The target is a lumazine-binding protein from Rheinheimera, or possibly one domain of it.

Target sequence: MKSFVLSVALLFAFNSVPAKAQSTDAELVQQVIQSAYIDGFANLVDISAMERGFHPSFEVLRLKDGNVEKTPIAHWIAGAKKRVENAAGAAPQIIYTGKYLQLDVTGSVAVSKLEVYKSDKLAYTDYLSLYKFDEGWRIVSKVSHSH

Starting minibinder sequence: DKEKKKILLKQMIIVLEEIRILMAEIEAVKNKIKEYPDKNTKKYKRILEKLEKKIEELREVYRKLRKELQKLQN

Modelled complex:
């Protein structure tokens, strides 16, 4: 009888432990952008985060001389690897940070507007598009303004 | 607050430098495994596992510093 009462007390003690807060879709989208784009691509903290957060069909769409130039994710990943090789263990002189201005989620579609800073200087305004796939949110396109 | 931001940014740069050094070491070990597949492969794989554990520890330090910086930028 005493061990049964003790077991019930342990169940109530577990109920008083804060449960992990579940992230909203907006928070999950921001986390994907932060890990894959800012930490992965821009700061080169973990290039494999790019493979997890960018969809294989991802393209950067650049306006050039009245046309759209497309860069696929594979070229971005190769470029990130080359930036690491060229740095040859040198410290980065600049840290990139993101300021998230807008995030719209409708069902399995999202768009984010963010400002990207080189240290304290505004460098880019980016618009990122995402879909929610079975494995989670992934970035599928980017258009940008350079400042 | 402005001074705290500068300190955090400097700390993040230091951690990134260490991460970059480890990335280069990891690639060198992977190349050794490819070049000499029959010789000392278990030794190099064990070295690789240790380096990968160490770089992930530094990535966690980076993420903690980034979270602290985000609190100041809010």
């Amino acid at each position: 009888m005493k061990s049964f009462v003790l077991s019930v007390a342990l169940l109530f003690a577990f109920n008083s432990v804060p449960a992990k807060a579940q992230s909203t879709d907006a928070e999950l989208v921001q986390q994907v952008i932060q890990s894959a784009y800012i930490d992965g691509f821009a700061n080169l903290v973990d290039i494999s985060a790019m493979e997890r957060g960018f969809h294989p069909s991802f393209e950067v769409l650049r306006l050039k001389d009245g046309n759209v130039e497309k860069t696929p994710i594979a070229h971005w990943i190769a470029g990130a690897k080359k930036r690491v090789e060229n740095a040859a263990g040198a410290a980065p002189q600049i840290i990139y940070t993101g300021k998230y201005l807008q995030l719209d989620v409708t069902g399995s579609v999202a768009v984010s507007k963010l400002e990207v800073y080189k240290s304290d200087k505004l460098a880019y305004t980016d618009y990122l598009s995402l879909y929610k796939f079975d494995e989670g949110w992934r970035i599928v396109s980017k258009v940008s303004h350079s400042h | 607050d402005k001074e705290k931001k500068k300190i955090l940014l400097k700390q993040m740069i230091i951690v990134l430098e260490e991460i970059r050094i480890l990335m280069a070491e990891i690639e060198a070990v992977k190349n050794k495994i490819k070049e000499y597949p029959d010789k000392n492969t278990k030794k190099y794989k064990r070295i690789l596992e240790k380096l990968e554990k160490k770089i992930e520890e530094l990535r966690e330090v980076y993420r903690k510093l980034r979270k602290e910086l985000q609190k100041l930028q809010n």

Every structure and binding effect described here is a computed prediction, and nothing has been measured.

What happens when the binder swaps L to M at position 16? Predicted affinity rises. In the binder's first helix, L16 lay against the target's V45 and I95, while M16 keeps I95 and trades V45 for N43. Methionine is still hydrophobic but is longer and unbranched, which may let it settle more comfortably among these loop residues. This design becomes the current lead.

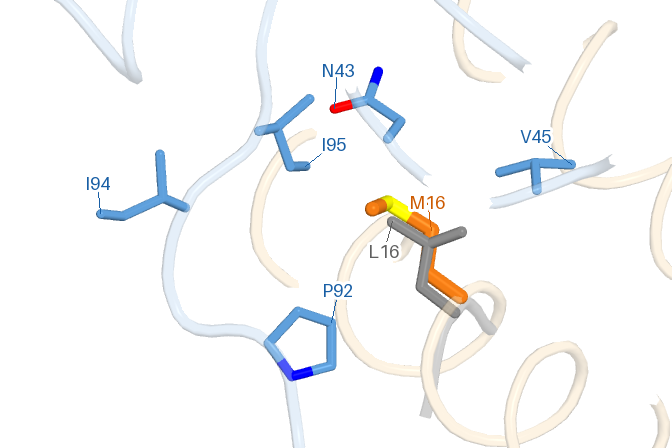
L to M at position 16, near the target's N43, V45 and I95, with the old side chain in gray, the new one in orange and target residues in blue. These views use one predicted model apiece and draw its polar contacts as dashes; only those that persist from model to model count as bonds in the text.

How does M to E at position 12, one turn along the helix, compare? It is predicted to weaken binding. Glutamate still touches the target's I95, as methionine did, but the binder shifts and its R66 loses both its contact with Q34 and its salt bridge to D39. A charged group is probably a poor neighbor for the oily I95, so M12 stays.

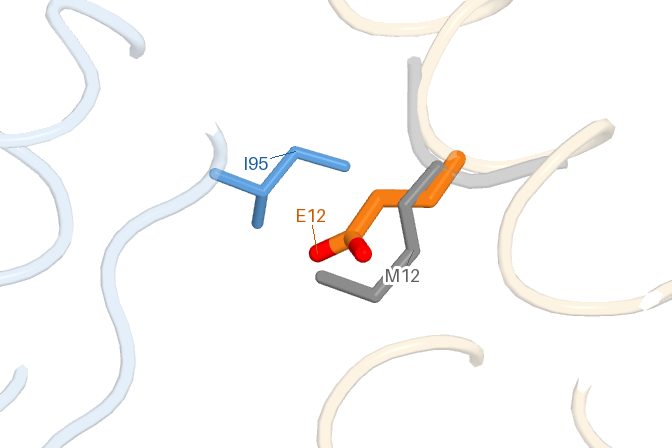
M to E at position 12, beside the target's I95.

What about M to K at position 16, R to E at position 20 and R to N at position 59, all together? Predicted affinity falls steeply, and the binder can no longer be placed reliably on the target. In the current lead, M16 touches N43 and I95, and R20 lies against L44 and P92 while hydrogen bonding to the N43 backbone. R59, on the second helix, grips the target's V45 and D46. Any of the swaps could be responsible, and none is kept.

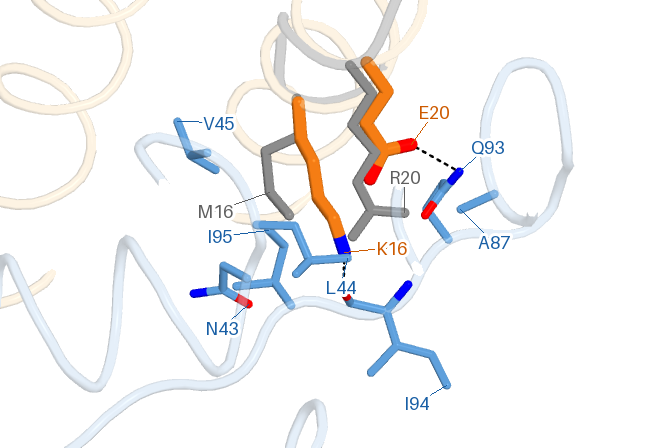
M to K at position 16 and R to E at position 20, with the target's N43, L44, V45 and I95.

Where do I to Y at position 21, R to K at position 66 and L to N at position 69 take the design? The result is a much poorer predicted binder. I21 rested on the target's G89 and L69 grazed T97, but neither replacement makes a lasting contact. K66 preserves the salt bridge to D39 without reaching Q34, and the binder's K5 loses its salt bridge to D120. Several small losses may be adding up, though this round cannot separate them.

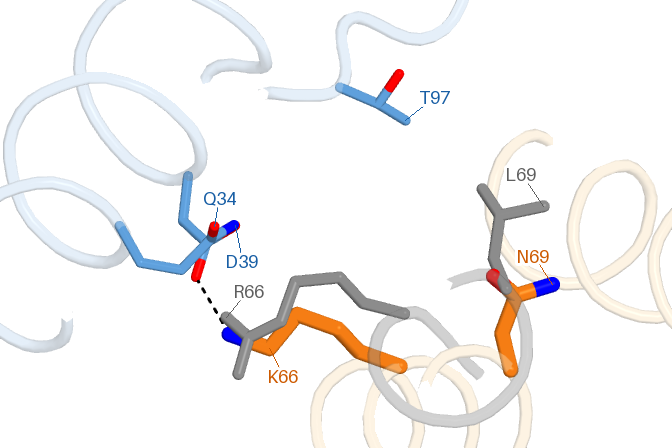
R to K at position 66 and L to N at position 69, with the target's Q34, D39 and T97.

What comes of combining K to I at position 5, M to Y at position 23 and K to Y at position 43 of the binder? The trio is predicted to improve binding. Y23 keeps methionine's contacts with the target's I47 and V84 and adds a hydrogen bond to the I47 backbone. I5 gives up the salt bridge to D120, and binder position 43 stays clear of the target. Nearby, the binder's M16 and E17 now meet Q93, and R20 meets A87. Tyrosine, with its broad ring and polar tip, is a plausible source of the gain, but it is not tested alone here. All three swaps enter the current lead.

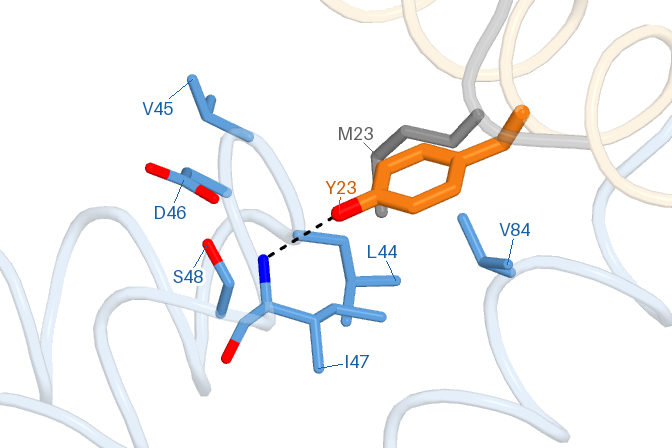
M to Y at position 23, with the target's I47, V84 and their neighbors.

Does I to V at position 19 make a difference? Predicted affinity is about the same. Both side chains sit against the target's V45, and the binder's R20 picks up a contact with V84. This spot seems to accept either branched hydrophobic residue, and the current lead keeps I19.

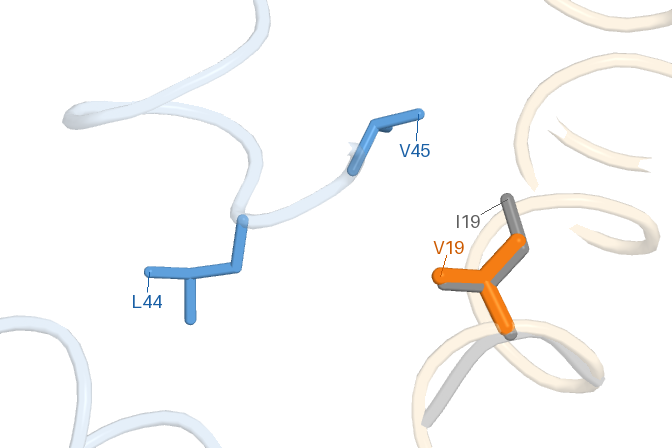
I to V at position 19, beside the target's L44 and V45.

What does Y to T at position 62 do? It is predicted to diminish binding sharply. From the second helix, Y62 hydrogen bonds to the target's D39 and N43 while its ring lies against D39 and V45. Threonine holds on to none of them, and the binder adopts a different pose. It also has a hydroxyl, but is presumably too short to deliver it. Y62 stays.

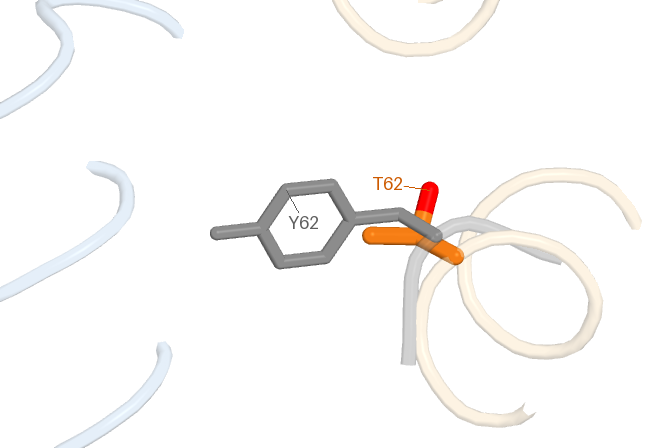
Y to T at position 62, with the old binder laid onto the new pose and no target residue close enough to draw.

How does the design respond to R to L at position 59? Predicted affinity falls. Leucine still touches the target's V45 and D46, but it cannot make arginine's hydrogen bond to the V45 backbone or its salt bridge to D46. Some first-helix contacts also rearrange. Hydrophobic contact alone appears to do only part of the job, so R59 remains.

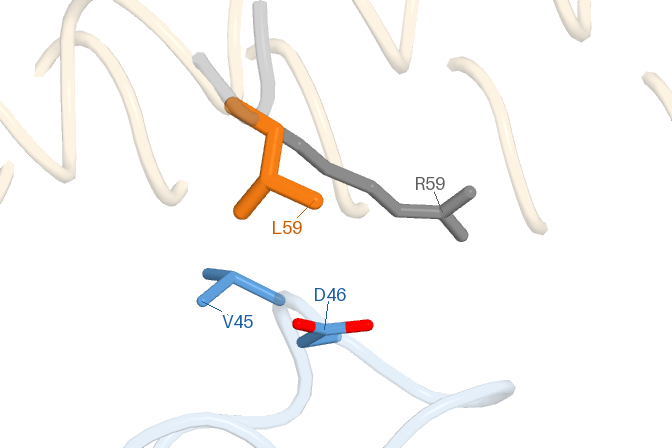
R to L at position 59, with the target's V45 and D46.

And Y to M at position 62? This swap is predicted to impair binding, though less than threonine did. Methionine gives up D39, N43 and V45 and touches the target's I95 instead. The pose shifts, with the binder's L9 moving from I95 to S119 and D120. Together, the two swaps suggest that position 62 needs both reach and a hydrogen-bonding tip, and tyrosine supplies both.

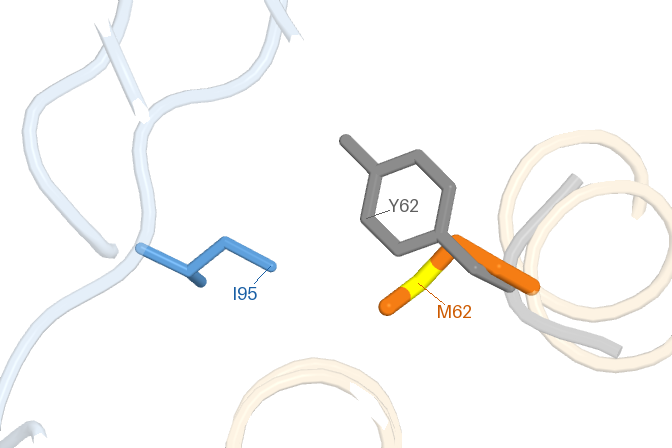
Y to M at position 62, near the target's I95, with the old binder laid onto the new pose.

What follows from Y to T at position 23? Predicted affinity drops a long way. Threonine keeps the target's V84 but loses I47, including the backbone hydrogen bond. The binder shifts, and its M16 and R20 both let go of Q93. Methionine and tyrosine each spanned I47 and V84, so a large side chain seems to be needed here. Y23 is retained.

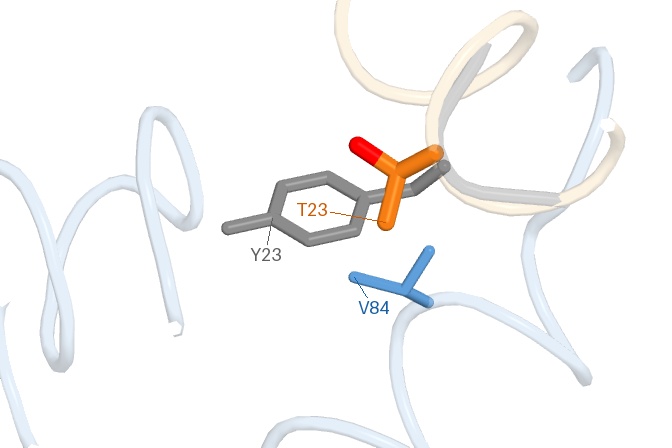
Y to T at position 23, near the target's V84, with the old binder laid onto the new pose.

How does the second helix fare with R to N at position 59, R to Y at position 63 and Q to T at position 70? The set is predicted to weaken binding greatly. N59 only touches the target's V45, with no backbone hydrogen bond or salt bridge, and T70 loses the hydrogen bond to Q34. Y63 makes new contacts with D39 and D46, including a hydrogen bond to the latter, but the gains do not make up the difference. Losing R59 is a likely contributor, given the leucine result, and the set is dropped.

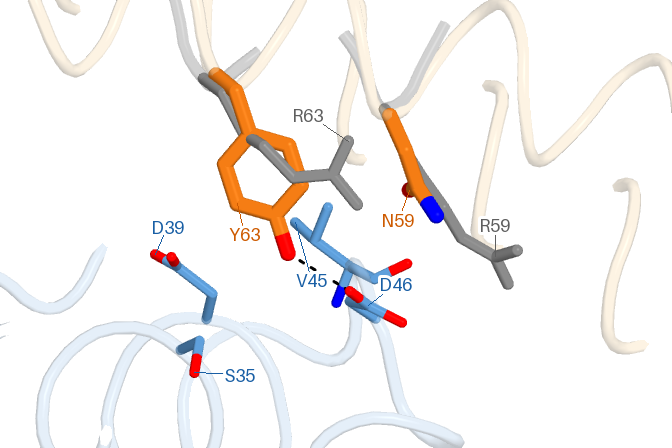
R to N at position 59 and R to Y at position 63, with the target's D39, V45 and D46.

What is the effect of R to G at position 59 on its own? It gives a far poorer predicted binder. With no side chain, the position loses its hold on the target's V45 and D46, and the first helix sheds contacts too, including the one between L9 and the target's I95. Glycine also tends to destabilize helices. That it fares worse than leucine suggests arginine's bulk matters alongside its polar end.

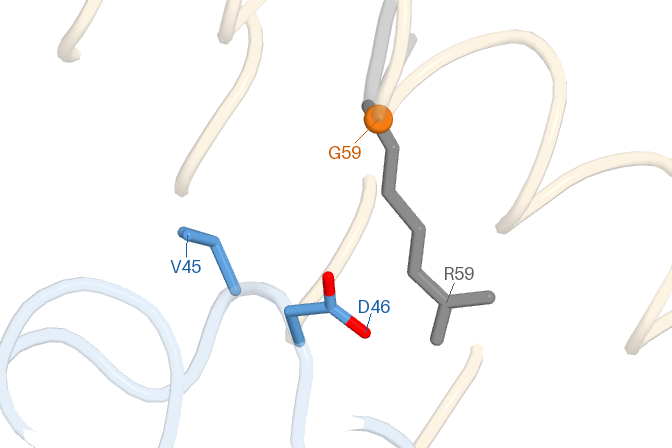
R to G at position 59, with the target's V45 and D46.

What about R to A at position 20, in the first helix? This is predicted to boost binding. In the current lead, R20 touches the target's A87 and hydrogen bonds to Q93, whereas alanine keeps only A87. The contacts do not explain the gain. Alanine favors helices and has no long, flexible side chain to immobilize, either of which might help. A20 joins the current lead.

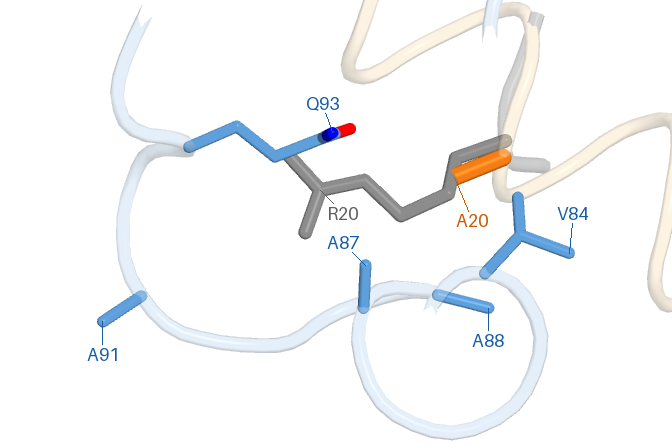
R to A at position 20, with the target's V84, A87 and Q93.

How does M to E at position 16 turn out? Predicted affinity plunges, and no dependable bound arrangement emerges. M16 nestles among the target's N43, Q93 and I95, where a charged group would probably lose its water without finding an opposite charge. That would also fit the earlier round that included lysine here. M16 stays.

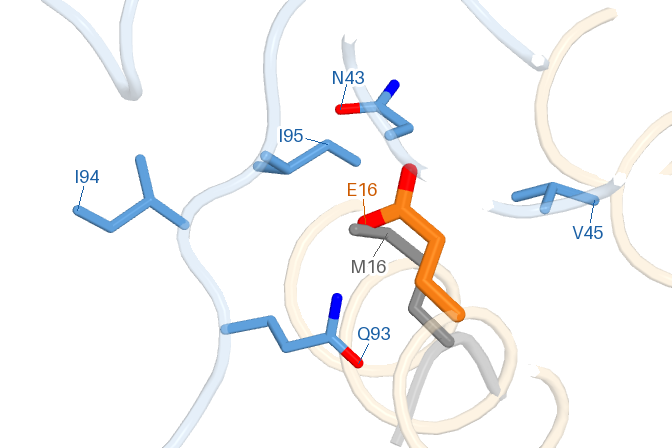
M to E at position 16, near the target's N43, Q93 and I95, with the variant laid onto the earlier design's pose.

What do K to E at position 2, I to L at position 13 and R to Q at position 59 do together? They are predicted to diminish binding. Position 2 stays off the target, and L13 adds P92 and Q93 to the existing I95 contact, while the binder's M16 loses Q93. Q59 keeps the contacts with V45 and D46 and even the backbone hydrogen bond, but being neutral, it cannot form the salt bridge. That missing charge is a reasonable suspect, though it is not isolated. The current lead stands.

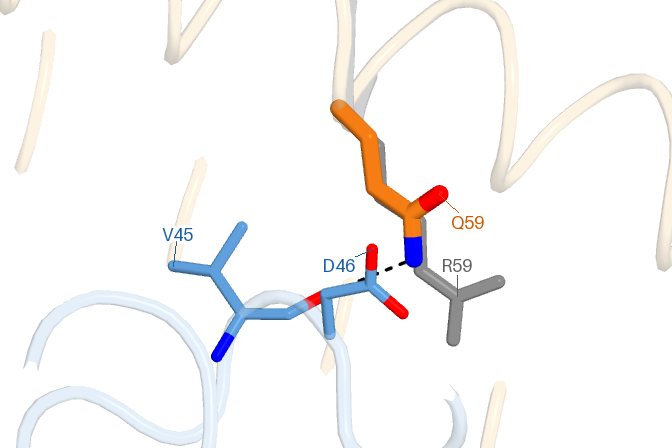
R to Q at position 59, with the target's V45 and D46.

What if R to Q at position 59 comes instead with E to G at position 17 and K to P at position 42? Predicted affinity falls here too. Q59 again lacks the salt bridge to D46. E17 lay against the target's P92 and hydrogen bonded to the Q93 backbone, whereas glycine only brushes that loop. Position 42 is away from the target, but proline could disturb the second helix. The blame cannot be divided, and none of these swaps is carried forward.

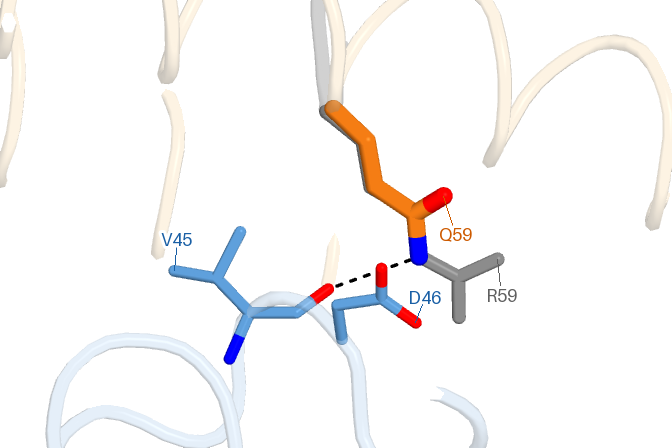
R to Q at position 59, shown beside the target's V45 and D46.

Does Q to R at position 70 change the picture? Predicted binding is essentially unchanged. Glutamine's hydrogen bond to the target's Q34 gives way to glancing contacts with Q30 and Q34. This bond, near the end of the second helix, seems to contribute little, and Q70 remains.

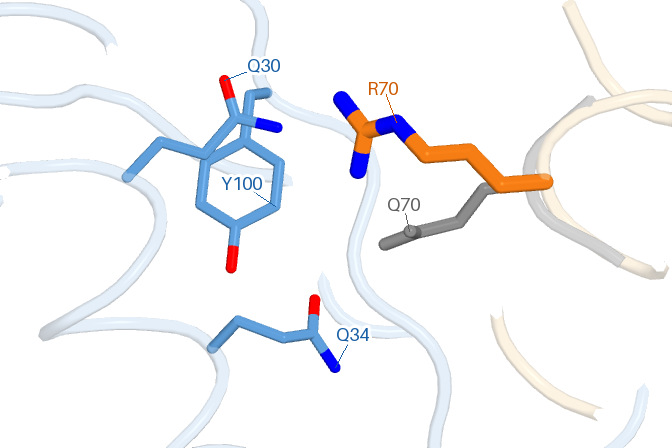
Q to R at position 70, with the target's Q30, Q34 and Y100.

How do I to L at position 13, E to K at position 17 and Q to M at position 70 work out? The combination is predicted to impair binding. L13 leaves the target's I95 for P92 and Q93, K17 keeps P92 but loses the hydrogen bond to the Q93 backbone, and M70 only skims Q30, Q34 and Y100. The binder's M16 and A20 also lose Q93 and A87, respectively. Since position 70 tolerated arginine, the first-helix swaps look the likelier cause, though neither is tested alone.

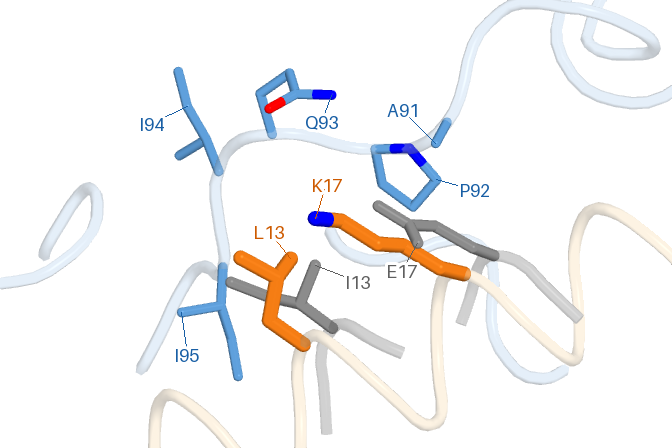
I to L at position 13 and E to K at position 17, with the target's P92, Q93 and I95.

The best design overall is therefore the one from the round that introduced A20. It carries K to I at position 5, L to M at position 16, R to A at position 20, M to Y at position 23 and K to Y at position 43. It is a far better predicted binder than the starting design, and its interface is modelled with confidence.

Final sequence: DKEKIKILLKQMIIVMEEIAILYAEIEAVKNKIKEYPDKNTKYYKRILEKLEKKIEELREVYRKLRKELQKLQN

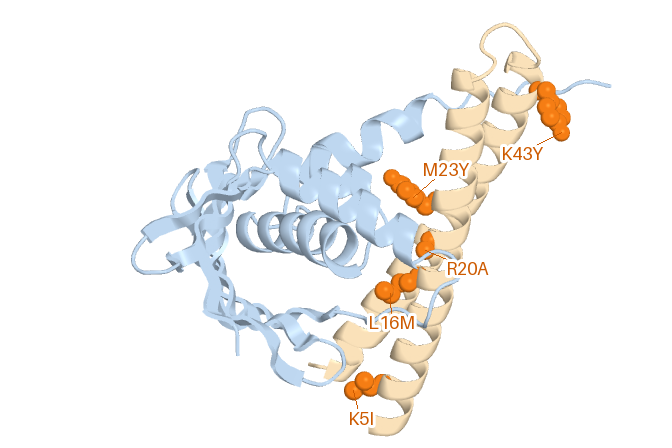
The whole final complex, with the target in pale blue, the binder in pale orange and the side chains that differ from the start as orange spheres.

So what does this target want from a binder? On the first helix, the predictions favor a hydrophobic face, with L9, M12, I13 and M16 gathered around the target's I95 and either isoleucine or valine at position 19 against V45. Methionine is preferred to leucine at position 16, and alanine to arginine at position 20. Position 23 favors a large side chain spanning the target's I47 and V84. Tyrosine fills that role, although its hydrogen bond to I47 does not appear in the final model.

On the second helix, the predictions favor long side chains with polar tips. Arginine at position 59 combines packing, a hydrogen bond to the target's V45 backbone and a salt bridge to D46, while tyrosine at position 62 reaches D39, N43 and V45. The binder's R63 and R66 also pair with D46 and D39, respectively, though neither is tested alone, and position 70 appears more forgiving. The changes to avoid, by these predictions, are a charge at position 12 or 16, a short side chain at position 23 or 62, and the loss of either R59 or Y62.